Designing a minibinder against an actinomycete START domain protein

The target is a coenzyme Q-binding protein COQ10 START domain-containing protein from Actinomycetes, and the sequence shown may be a single domain of it. The binding site spans a helix, neighbouring strands and loops, one of them rich in proline.

Target sequence: MRAPRPWGHRGPGTVDEERHLRVPVRTAYDRWTQYESFPRFARHVHRVEQVRPAVTRWFVRLGPLRHEFHAEVVEQHPDTLVAWHTLGSRVVHEGEATFRATGPDTCVVTLTLRVPCPPVVPRRAAEALLRPIVSAELDRFRTFVETVGDVGEAWRGTIHRGRVEHVEKEPPAHPGWVHG

Starting binder, 63 residues in three helices and their loops: MDRELTKKEAAELIRAYMERHGGKSGLTREDVRELLRLIEEADDDSAVMQFIYNIFIAEAARQ

All structures and binding effects described here come from computation, not from measurement. Each step applies script-chosen mutations to the best design so far and is judged against that design. Mutated positions always belong to the binder.

1. Is L to P at position 27 expected to keep, gain or lose binding? Prediction: Likely to gain binding. In this binder loop, leucine rests against target A128 and L129, while proline keeps only A128. Binder Y17 also reaches target I133, and binder N54 trades target V91 for V115. Proline may help by stiffening the loop before helix 2, since its own contacts do not explain the gain. The mutation is carried forward.

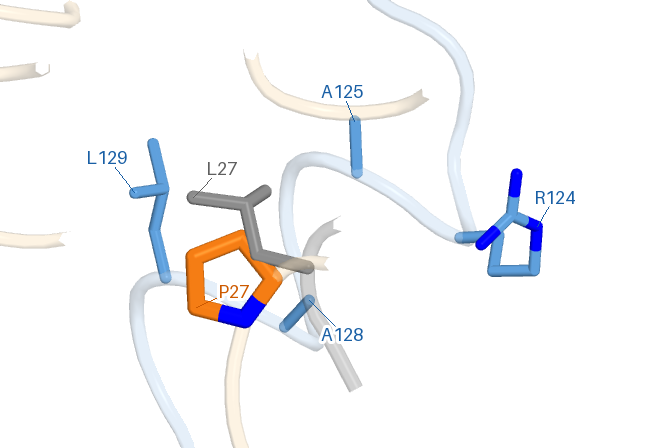
L to P at position 27, with the old side chain gray, the new one orange, and target R124, A125, A128 and L129 blue. These views use one predicted model apiece and draw its polar contacts as dashes; the description keeps to bonds found in a majority of the models.

2. What does F to I at position 51 do to complex formation? Prediction: Complex formation is strongly disfavoured. On helix 3, phenylalanine nestles among target V115, C117, P118, V121, A126 and L129. With isoleucine, the binder cannot be placed reliably, so its new contacts are unknown. A shorter, branched side chain probably cannot fill this hydrophobic pocket as the ring does. F51 stays.

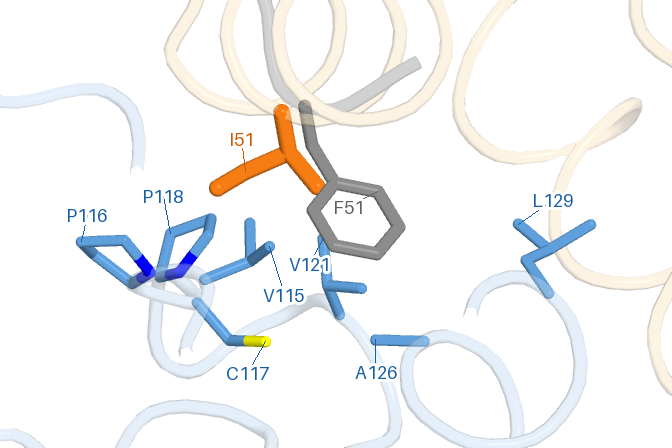
F to I at position 51, with target V115, C117, P118, V121, A126 and L129.

3. Does D to N at position 2 cost affinity? Prediction: No, affinity is about the same. In the binder's opening loop, aspartate touches and hydrogen-bonds to target H67. Uncharged asparagine still touches H67 but bonds to the backbone of target E68, apparently an even exchange. The mutation is not kept.

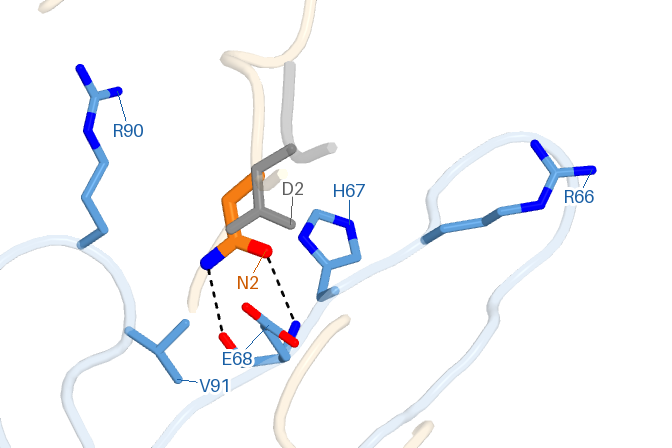
D to N at position 2, near target H67, E68 and R90.

4. What is the binding consequence of A to L at position 58? Prediction: Improvement. From helix 3, alanine meets only target H93, whereas leucine extends to target L113 as well. The larger hydrophobic side chain plausibly fills spare room. A salt bridge also appears between binder D2 and target R90. L58 is carried forward.

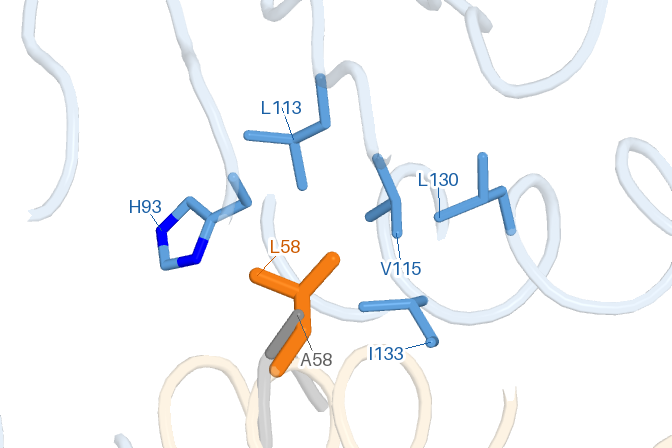
A to L at position 58, with target H93, L113 and I133.

5. With L58 in place, is D to N at position 2 a gain, a loss or neutral for binding? Prediction: Neutral. The loop residue gives up its salt bridge to target R90 and lies against target H67, while binder Q50 gains a hydrogen bond to the backbone of target S89. The salt bridge seems dispensable, which suggests that packing accounts for the previous gain. D2 stays.

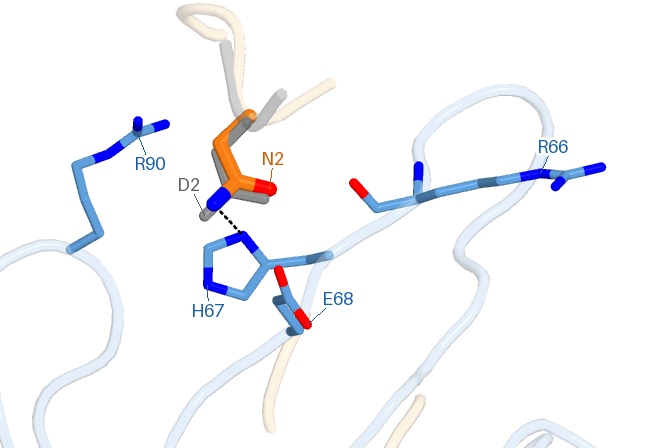
D to N at position 2, beside target R66, H67, E68 and R90.

6. Does K to R at position 24 weaken or strengthen the association? Prediction: It does neither. Both side chains are positive, and neither makes lasting contact with the target from this loop. A hydrogen bond appears between binder Y53 and target R90, without evident benefit. K24 stays.

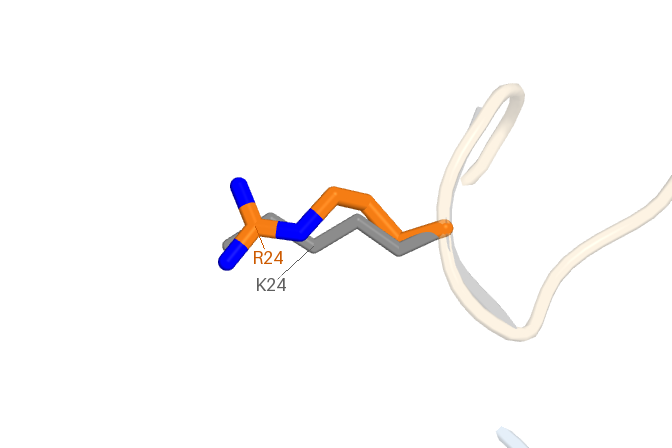
K to R at position 24, with no target residue near enough to draw.

7. Is binding likely to be kept, gained or lost with I to A at position 14, E to Q at position 30, A to E at position 60 and R to I at position 62? Prediction: A large loss is likely. On helix 1, A14 loses the contact isoleucine makes with target L129. On helix 3, I62 only grazes target R140, giving up arginine's packing against target I133 and E137 and its salt bridge to the latter. E60 scarcely reaches target H44, where alanine sits snugly, and position 30 stays off the interface. Lost packing and charge pairing may both contribute, but no single mutation can be blamed. None is kept.

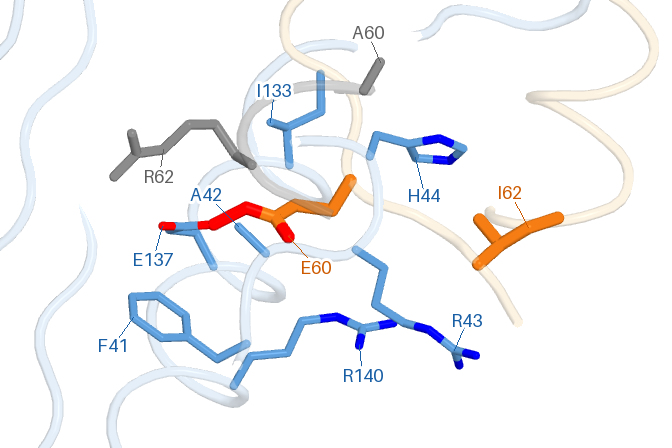
R to I at position 62 and A to E at position 60, with the old binder overlaid on the new pose, near target H44, I133, E137 and R140.

8. How does complex formation respond to H to L at position 21, A to E at position 47, N to S at position 54 and R to A at position 62? Prediction: It is favoured. L21 on helix 1 keeps the contact with target P132, which may suit a nonpolar partner. On helix 3, E47 still meets target P118, and S54 preserves the hydrogen bond to the backbone of target V92 while shedding asparagine's packing on target V92 and V115. A62 loses the salt bridge but stays against target I133 and E137, and its backbone bonds to target R140. Binder I14 also leaves target L129, so neither that contact nor the salt bridge looks essential. The credit cannot be divided, and all four mutations are carried forward.

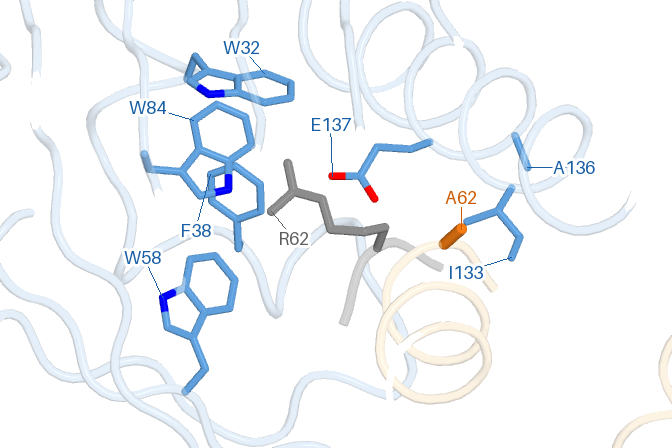
R to A at position 62, with target W84, I133, A136 and E137.

9. Does the binder lose affinity with Y to F at position 17? Prediction: No, affinity is preserved. Removing the hydroxyl ends a hydrogen bond to the backbone of target L129, yet this helix 1 ring still covers target L129, P132 and I133. The ring therefore seems to do most of the work. Y17 stays.

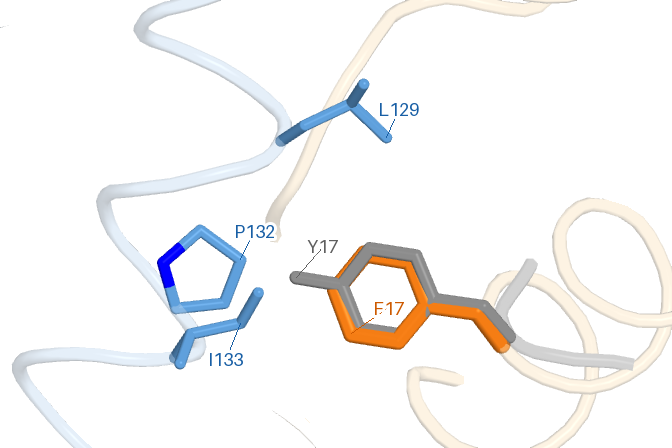
Y to F at position 17, with target L129, P132 and I133.

10. Which word describes the effect on binding of L to F at position 35? Prediction: None. Leucine on helix 2 touches target L129, and phenylalanine adds target V121 and A125. Meanwhile, binder F56 parts from target L62 and binder Y53 loses its bond to target R90, so the extra bulk may simply redistribute contacts. L35 stays.

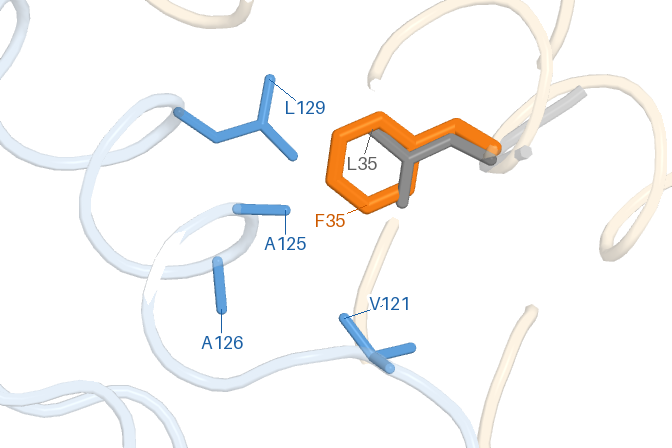
L to F at position 35, with target V121, A125, A126 and L129.

11. Do L to I at position 21, F to L at position 51, Y to E at position 53 and F to V at position 56 amount to a binding gain, a loss or neither? Prediction: Loss. L51 holds target V115, P118 and V121 but no longer reaches C117, A126 or L129. E53 forms a salt bridge with target R90, replacing tyrosine's hydrogen bonds and its packing against target H67, R90 and V91. I21 and V56 keep their respective target partners, P132 and L62. Poorer filling of the pocket around position 51 would agree with step 2, although that cause is not isolated here. The set is discarded.

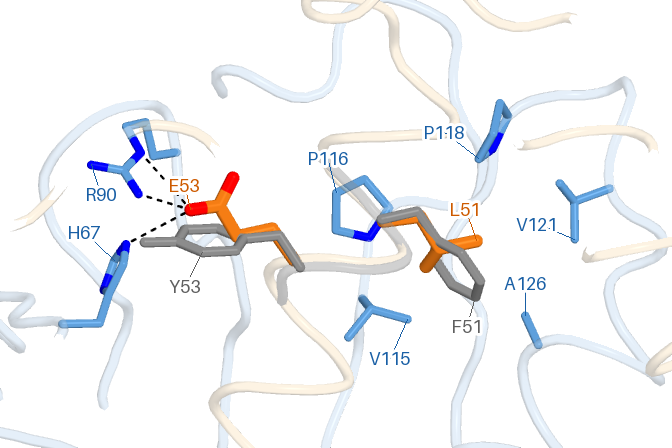
F to L at position 51 and Y to E at position 53, with target H67, R90, V115, P118 and V121.

12. Is the association weakened or strengthened by D to E at position 2, G to S at position 26, D to N at position 31 and E to V at position 34? Prediction: It is greatly weakened. On helix 2, N31 still touches target A125 but lacks the charge for aspartate's salt bridge to target R124, while V34 keeps the contact with target P122. In the loops, E2 lets go of target R66, and S26 loses glycine's faint contact with target A128 and P132. The missing salt bridge or reduced loop freedom could be responsible, but their effects cannot be separated. None of these mutations is kept.

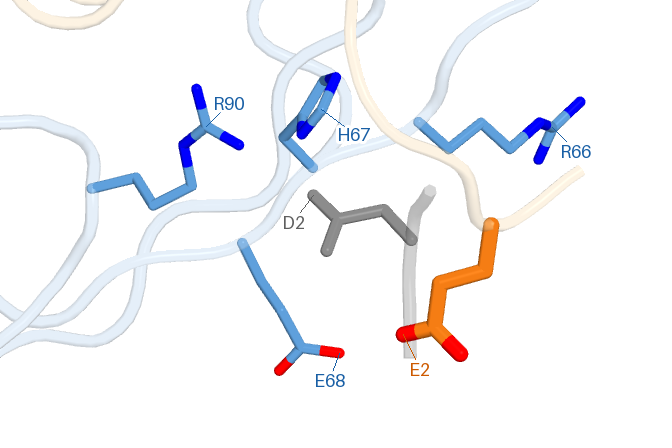
D to E at position 2, near target R66, H67, E68 and R90.

13. Should I to V at position 57 keep, gain or lose binding? Prediction: Likely to keep it. The smaller helix 3 side chain remains on target F69 and V91 and exchanges target H67 for V60. This patch appears to accept either branched hydrophobic residue. I57 stays.

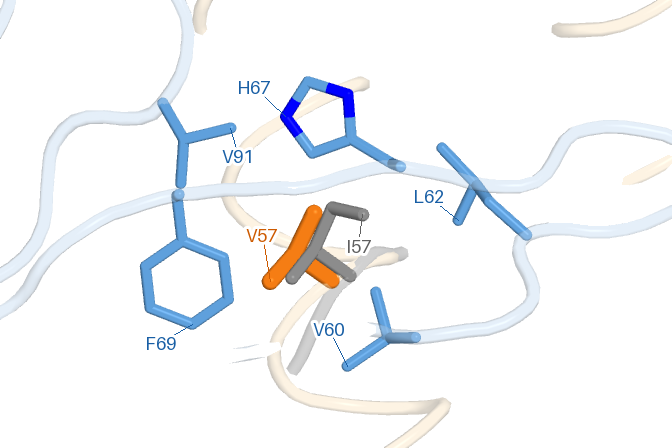
I to V at position 57, with target V60, H67, F69 and V91.

14. What happens to complex formation with D to E at position 2, Y to K at position 17, L to V at position 38 and L to A at position 58? Prediction: It is disfavoured. K17 merely brushes target L129, losing tyrosine's hydrogen bond and its cover of target P132 and I133. On helix 2, V38 keeps target V120 but loses V121. A58 still meets target H93 and L113, though it reverses the mutation from step 4, and E2 moves from target R66 to H67 and the E68 backbone. Thinner hydrophobic packing is a plausible shared cause. The set is discarded.

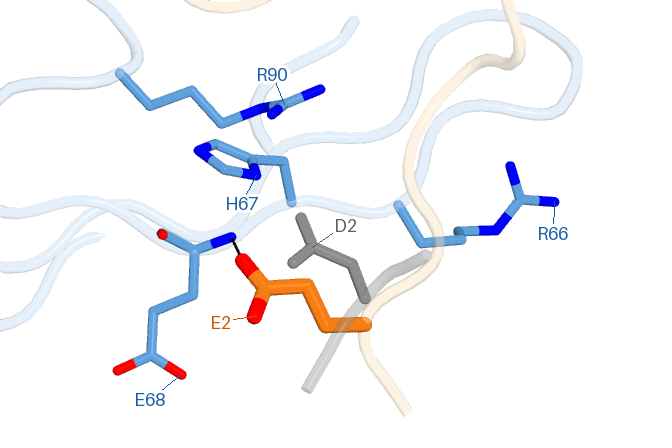
D to E at position 2, with target R66, H67, E68 and R90.

15. Does D to N at position 2 reduce the affinity of the best design so far? Prediction: No, affinity is essentially unchanged. Aspartate here leans on target R66. Asparagine instead touches target H67, bonds to the target's E68 backbone and reaches target R90 through its own backbone. These bonds may add little because the chain end is mobile. D2 stays.

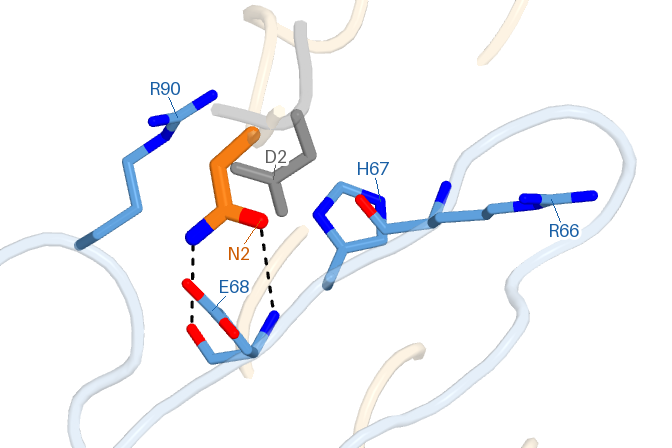
D to N at position 2, alongside target R66, H67, E68 and R90.

16. What effect does L to Y at position 58 have on binding? Prediction: None. Tyrosine keeps target H93 and L113, extends to target I133 and E137, and hydrogen-bonds to the latter. Losses elsewhere may offset this: binder F51 leaves target L129, binder A62 leaves target I133, and binder Y53 loses its bond to target R90. L58 stays.

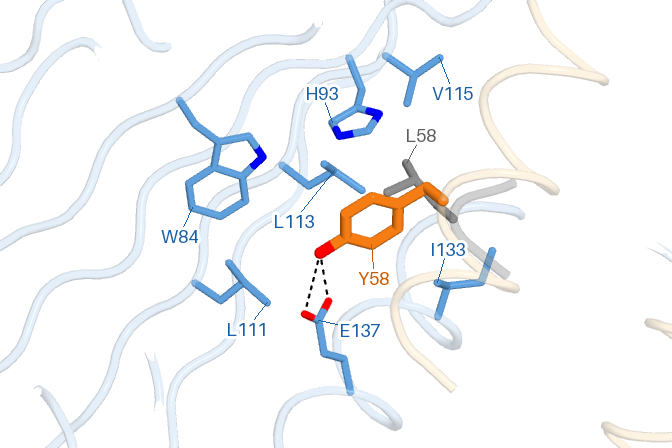
L to Y at position 58, with target H93, L113, I133 and E137.

The best design overall comes from step 8 and is predicted to bind far better than the start. It carries L to P at position 27, A to L at position 58, H to L at position 21, A to E at position 47, N to S at position 54 and R to A at position 62.

Final sequence: MDRELTKKEAAELIRAYMERLGGKSGPTREDVRELLRLIEEADDDSEVMQFIYSIFILEAAAQ

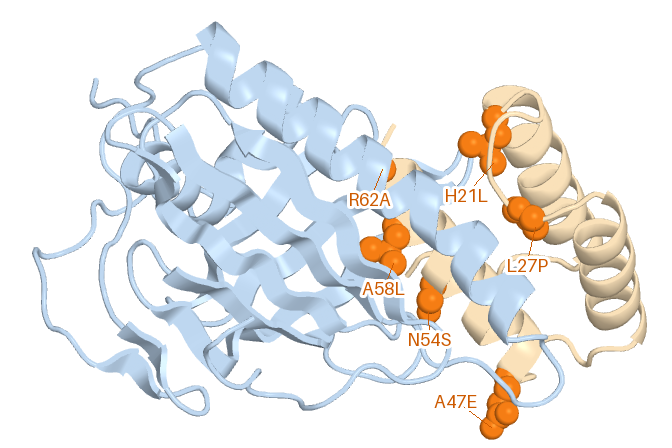
The whole final complex, with the target pale blue, the binder pale orange and the side chains that differ from the start as orange spheres.

What does this target want from a binder? The predictions favour a largely hydrophobic interface centred on binder helix 3. That means phenylalanine at position 51, in the pocket between the target's proline-rich loop and its helix, and leucine at 58, with tyrosine doing about as well. Isoleucine or valine suits 57. Elsewhere they favour proline at 27 and an aromatic ring at 17 over target L129, P132 and I133.

With less certainty, because the mutations come in groups, they favour keeping binder Y53, L38 and G26 and an acid at 31 facing target R124, along with the combination of binder L21, E47, S54 and A62. They argue against a smaller aliphatic residue at 51 and, more tentatively, against charged replacements for the rings at 17 and 53. Asparagine at 2, arginine at 24 and phenylalanine at 35 bring no predicted benefit, even where they add contacts.